Sequence edits in a minibinder modelled against Rpo5

The binder covers a surface of β-strands and adjoining loops on Rpo5, a subunit of the DNA-directed RNA polymerase of Saccharolobus islandicus. The binder itself is a helical protein of 83 residues. All structures and effects described here are predictions from a structural model, plausible but not verified by measurement.

Target sequence: MRGSSNRKIDPRIHYLVPKHEVLSIDEAYKILKELGIRPEQLPWIRASDPVARSINAKPGDIIRIIRKSQLYGEVVSYRYVISG

Starting binder sequence: SEELKKKLDEILEEVLENAPVSDSVREIVRRAGRRAIADFVKLPATKENMKRFLQKMDKAFANMGMDKAVDAFVDAFFKLMSQ

In silico complex, binder last:
Amino acid sequence: MRGSSNRKIDPRIHYLVPKHEVLSIDEAYKILKELGIRPEQLPWIRASDPVARSINAKPGDIIRIIRKSQLYGEVVSYRYVISG
Amino acid sequence: SEELKKKLDEILEEVLENAPVSDSVREIVRRAGRRAIADFVKLPATKENMKRFLQKMDKAFANMGMDKAVDAFVDAFFKLMSQ
């Protein structure tokens, strides 16, 4: 049973959880202005989501998701944290 | 190219089949994803076009609560394009 918590990682599924980071207020304002949207128009993630919890994200925060590729550099996406 | 479109459509279907979502949610994401794929393969293969494509796929999956599915799609996409 020691490996039970690790059994959820199927070795036949070759993907990684990308880096998630909570944006500062200044960073969040800048990206929302560049995108021309309000925060709630971003795709949502719940504060209870295990990844959001691991970075201590709170409702109202904006999370930046960074996916790196040697070929393409960085591809960034954003999430708005909602309660739940 | 038609070969790239076929491979991307296959990745999309594999990811959707493994997602624990209803058939109606799966169909919504399938339609959005196939449209994004069709548009992408018509464009020059620039870093900007690839980033825009992946952001569209991210949005389609994330709007339906399928964050793990987008990770799987992006991983398979990077592997395909590195060959």

Each step edits the parent sequence, meaning the best design up to that point. The first parent is the starting binder, which cannot be placed reliably on the target.

Under Met50→Ile in binder helix 3, the first step, predicted affinity moves downward. A flexible hydrophobic side chain becomes a β-branched one, but neither version has a dependable pose, so no contact explains the loss. The edit is dropped.

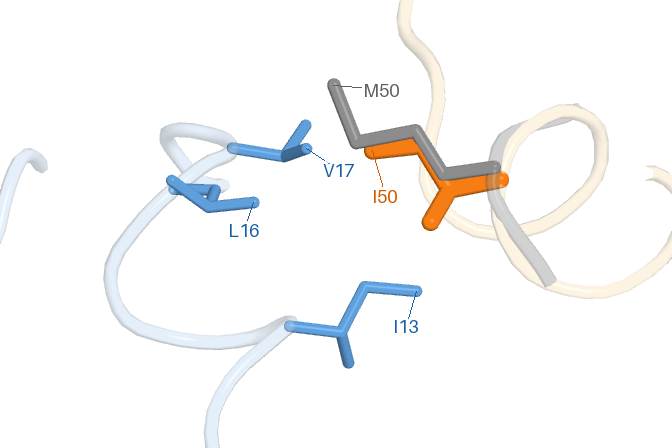
Met50→Ile near target Ile13, Leu16 and Val17, with the parent overlaid on the new pose, the old side chain gray, the new one orange and target residues blue. Throughout, dashed lines are the polar contacts of just the one model drawn; the text goes by what most predictions agree on, which may be fewer bonds.

In step 2, Lys47→Met in helix 3, with Phe78→Gln and Met81→Phe in helix 4, is expected to lower affinity for the target. The set removes a positive charge and relocates an aromatic ring along helix 4. Placement remains uncertain, no single edit can be blamed, and none is kept.

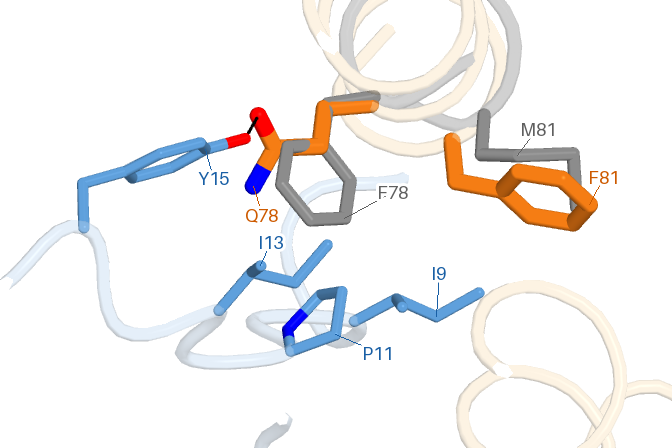
Phe78→Gln and Met81→Phe near target Ile9, Pro11, Ile13 and Tyr15, with the parent overlaid on the new pose.

With Lys79→Asn in helix 4, step 3, the modelled interaction is essentially undisturbed. Exchanging a long, charged side chain for a short amide leaves the pose unresolved, and the parent sequence stands.

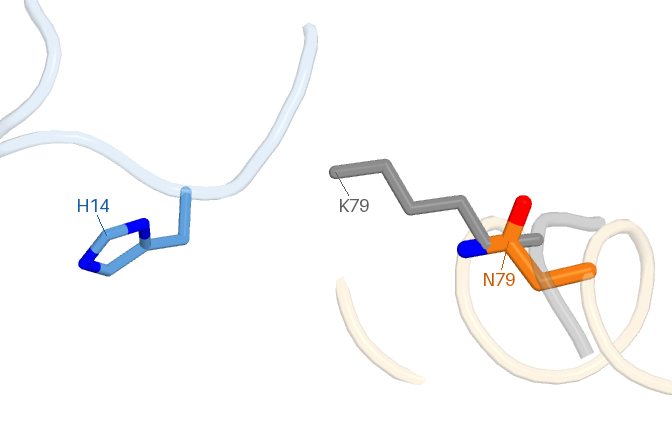
Lys79→Asn with target His14.

In step 4, the binder with Asp58→Tyr in helix 3 and Ala72→Val in helix 4 is a weaker predicted hit than the parent sequence. Both edits add bulk and one removes a negative charge, but without a trustworthy pose the cause is unknown. Both are discarded.

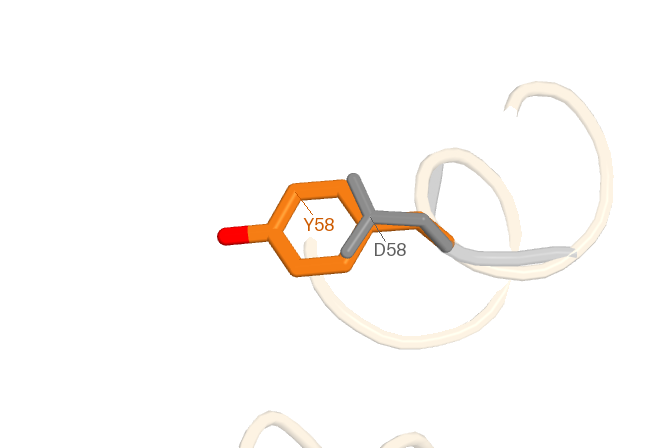
Asp58→Tyr, with the parent overlaid on the new pose and no target residue close enough to draw.

Under Lys51→Arg in helix 3, step 5, computed affinity falls. The charge is preserved on a broader guanidinium group, and there are no reliable contacts to interpret. The parent keeps its lysine.

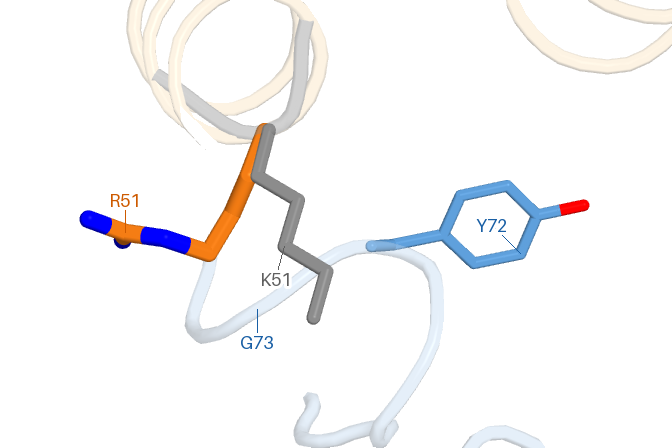
Lys51→Arg near target Tyr72 and Gly73, with the parent overlaid on the new pose.

In step 6, Asp71→Lys in helix 4 is expected to reduce affinity. The binder has no settled position before or after this charge reversal, and the aspartate stays.

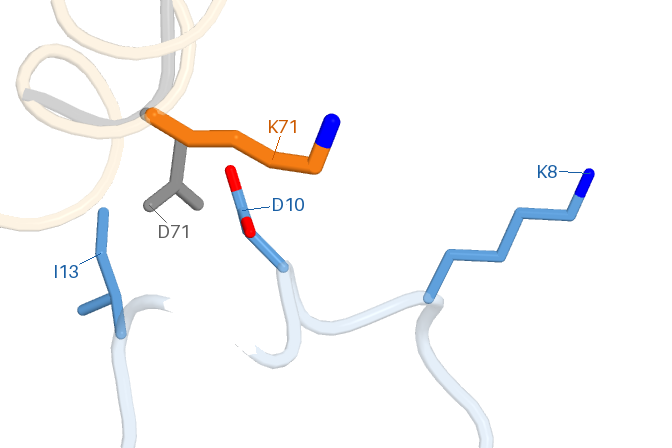
Asp71→Lys near target Lys8, Asp10 and Ile13, with the parent overlaid on the new pose.

With Pro20→Asp in a loop, Arg35→Lys in helix 2 and Asn63→Ala in helix 3, step 7, the predicted interaction is about unchanged. This variant can be placed on the target, but none of the new residues contacts it consistently. The starting binder remains the parent sequence.

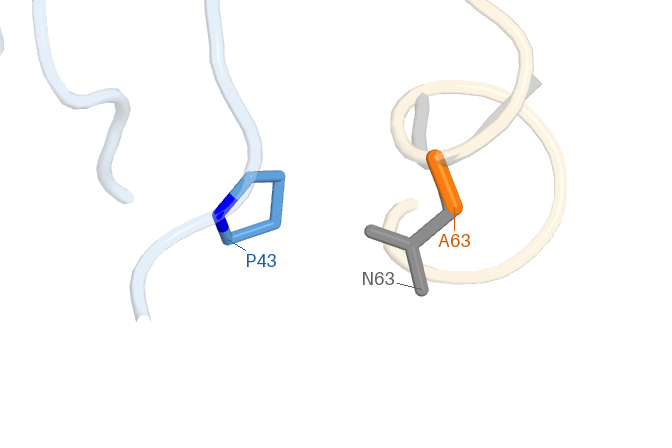
Asn63→Ala with target Pro43.

In step 8, the binder with Ser24→Glu in helix 2, Asn63→Leu in helix 3 and Val70→Met in helix 4 is a far stronger predicted hit than the parent sequence. Unlike its parent it has a defined pose, in which binder Leu63 rests against target Pro43 and binder Met70 lies against target Arg67. Binder Glu24 makes no lasting contact. A proline ring and the aliphatic stem of an arginine both suit nonpolar partners, which may contribute to the gain, although no edit is tested alone. All three are carried forward.

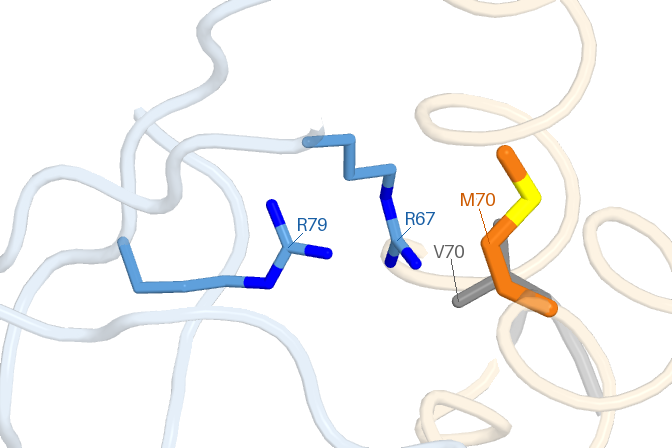
Val70→Met with target Arg67 and Arg79.

Under Asp67→Phe, Val74→Leu and Phe78→Asp in helix 4, step 9, predicted affinity moves sharply downward. Binder Asp67 forms a salt bridge with target Arg79, whereas phenylalanine only packs against that arginine and target Ile45. Binder Leu74 keeps the valine's contact with target Arg67 and adds target Tyr72. Binder position 78 trades packing against target Ser69 and Leu71 for a hydrogen bond to Ser69.

Elsewhere, binder Leu54 and Asp71 gain contacts, while binder Lys47 leaves target Tyr72 and binder Gln55 leaves target Val75 and the Val76 backbone. The broken salt bridge is a plausible cause of the loss, but it cannot be separated from the other changes. The set is rejected.

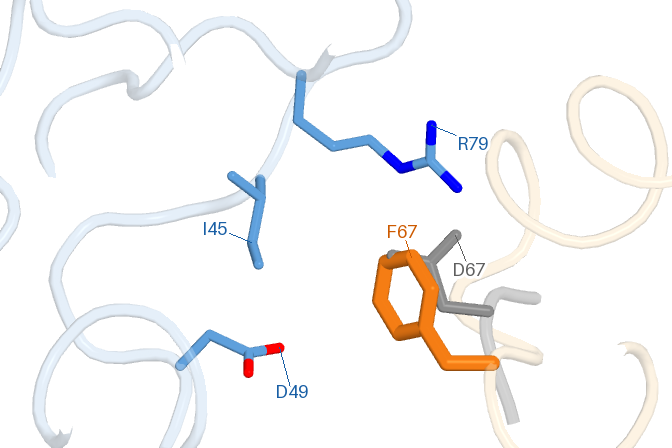
Asp67→Phe with target Ile45, Asp49 and Arg79.

In step 10, Lys51→Ala in helix 3 is expected to raise affinity slightly. The lysine lies against target Tyr72 and Val75, while alanine only grazes these residues and target Glu74. Its neighbors engage instead: binder Lys47 hydrogen-bonds to the backbone of target Gln70, binder Leu54 meets target Val75, and binder Val74 meets target Tyr72. A small side chain may let the helices settle closer to this part of the target. Ala51 enters the parent sequence.

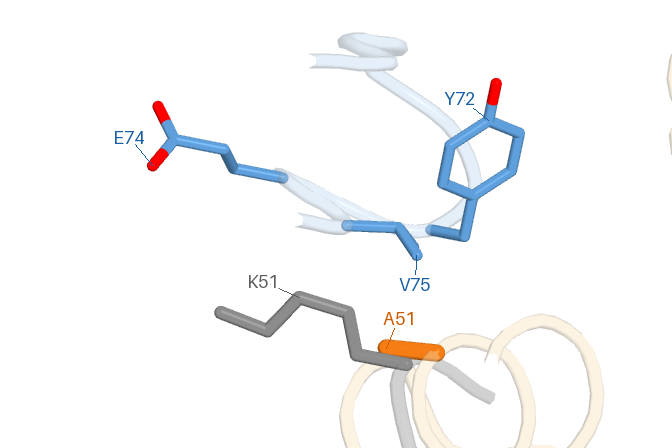
Lys51→Ala with target Tyr72, Glu74 and Val75.

Due to Val25→Pro in helix 2, step 11, the modelled interaction is slightly reinforced. Neither residue holds a contact with the target, so the interface offers no explanation. Proline restricts the backbone and could act indirectly through the binder's shape. The edit is retained.

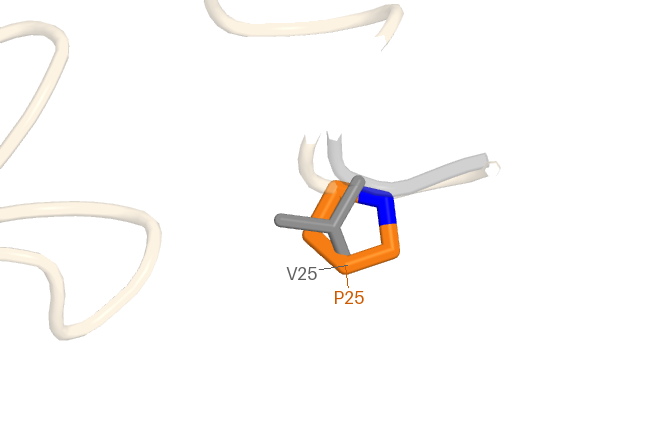
Val25→Pro, with no target residue close enough to draw.

In step 12, the binder with Ala45→Leu in a loop and Phe78→Glu in helix 4 is a slightly stronger predicted hit than the parent sequence. Binder position 45 has no persistent target contact in either form. Binder Phe78 sits against target Leu71, whereas the glutamate lies along target Tyr72 and hydrogen-bonds to it. Binder Phe77 takes up contact with Leu71, while binder Gln55 and Val74 lose their packing against target Val75 and Tyr72, respectively. Adding a polar bond while keeping the leucine covered may account for the small gain, though the edits are not tested separately. Both are kept.

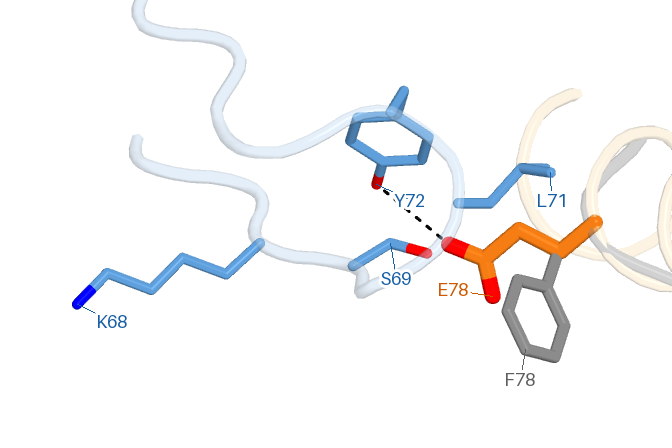
Phe78→Glu with target Lys68, Ser69, Leu71 and Tyr72.

Under Pro25→Ile in helix 2 and Leu63→Asn in helix 3, step 13, predicted affinity hardly moves. Binder position 25 still has no steady partner. The restored Asn63 only brushes target Pro43, and the two packing contacts lost in step 12 return. Leu63 therefore seems dispensable in this background, although compensation may mask its contribution. The parent sequence keeps Pro25 and Leu63.

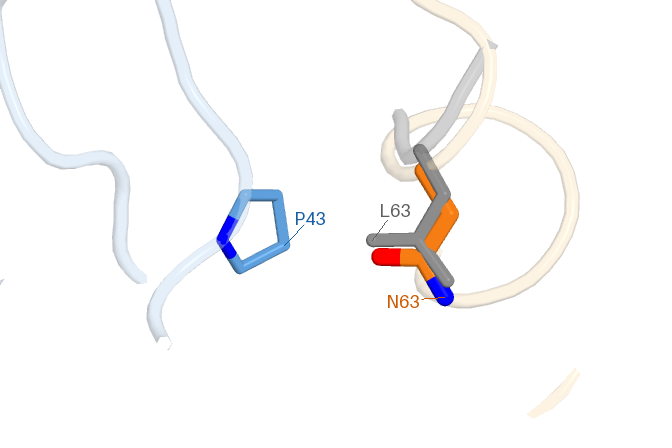
Leu63→Asn with target Pro43.

In step 14, Met70→Tyr in helix 4 is expected to lower affinity greatly. In this parent the methionine makes only marginal contact with target Arg67, as does the tyrosine that replaces it. Farther away, binder Lys47 loses target Leu71, and binder Glu14 and Val15 pick up target Met1. The local contacts do not explain so large a loss, though a rigid ring may fit poorly where a flexible chain is accommodated. Met70 stays.

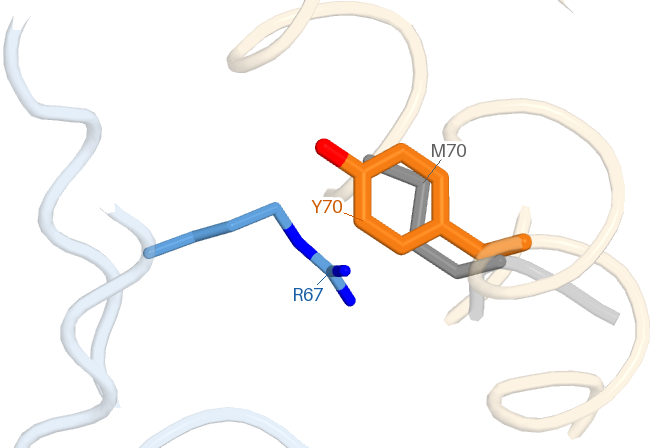
Met70→Tyr with target Arg67.

Due to Ala62→Glu in helix 3, step 15, the predicted interaction is severely undermined. The alanine fits against target Pro43 and Arg79, and with glutamate the binder can no longer be placed reliably. Although an acid could in principle pair with the arginine, the likely reading is that this site lacks room for the longer, charged side chain. The edit is dropped.

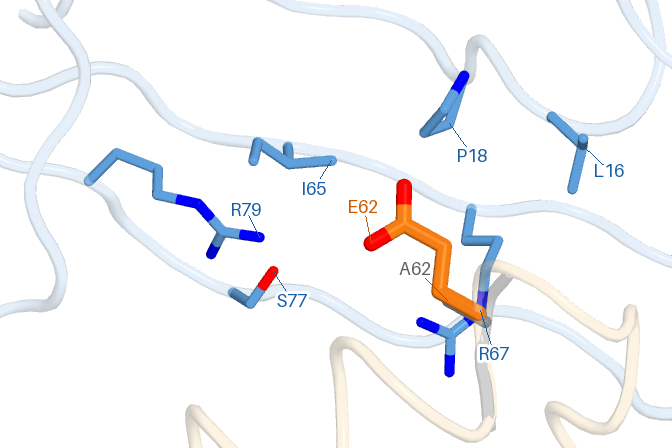
Ala62→Glu near target Leu16, Pro18, Ile65, Arg67, Ser77 and Arg79, with the parent overlaid on the new pose.

The best design overall is the one from step 12, carrying Ser24→Glu, Val25→Pro, Ala45→Leu, Lys51→Ala, Asn63→Leu, Val70→Met and Phe78→Glu. It is predicted to bind far better than the starting binder, and its interface is modelled with confidence.

Final binder sequence: SEELKKKLDEILEEVLENAPVSDEPREIVRRAGRRAIADFVKLPLTKENMARFLQKMDKAFALMGMDKAMDAFVDAFEKLMSQ

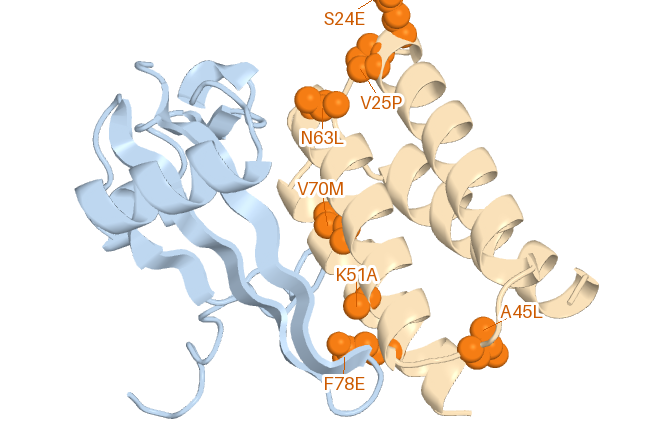
The final complex, with the target pale blue, the binder pale orange and side chains that differ from the start shown as orange spheres.

For this target, the predictions favor a binder whose helices 3 and 4 present acids to the arginines on the strands. Binder Asp58 and Asp67 form salt bridges with target Arg79, and binder Asp71 forms one with target Arg67. Hydrogen bonds extend this polar network, from binder Asp58 to target Ser77, from binder Glu78 to target Tyr72, and from binder Lys47 and Gln55 to the target backbone at Gln70 and Val76, respectively.

Largely nonpolar packing completes the modelled interface, although most of these contacts are not tested individually. Binder Met50, Phe77 and Met81 gather on target Leu71, and binder Leu54 covers target Tyr72 and Val75. Binder Val74 lies against target Arg67, binder Ala72 and Asp75 against target Tyr15, and binder Ala62 and Leu63 against target Pro43.

Among single edits, the predictions strongly favor small alanine over glutamate at binder position 62 and flexible methionine over tyrosine at 70, and slightly favor alanine at 51 and proline at 25. They also argue against isoleucine at 50 and against replacing the aspartates at 58, 67 and 71, with the caveat that this evidence comes from combined edits or from designs with uncertain poses.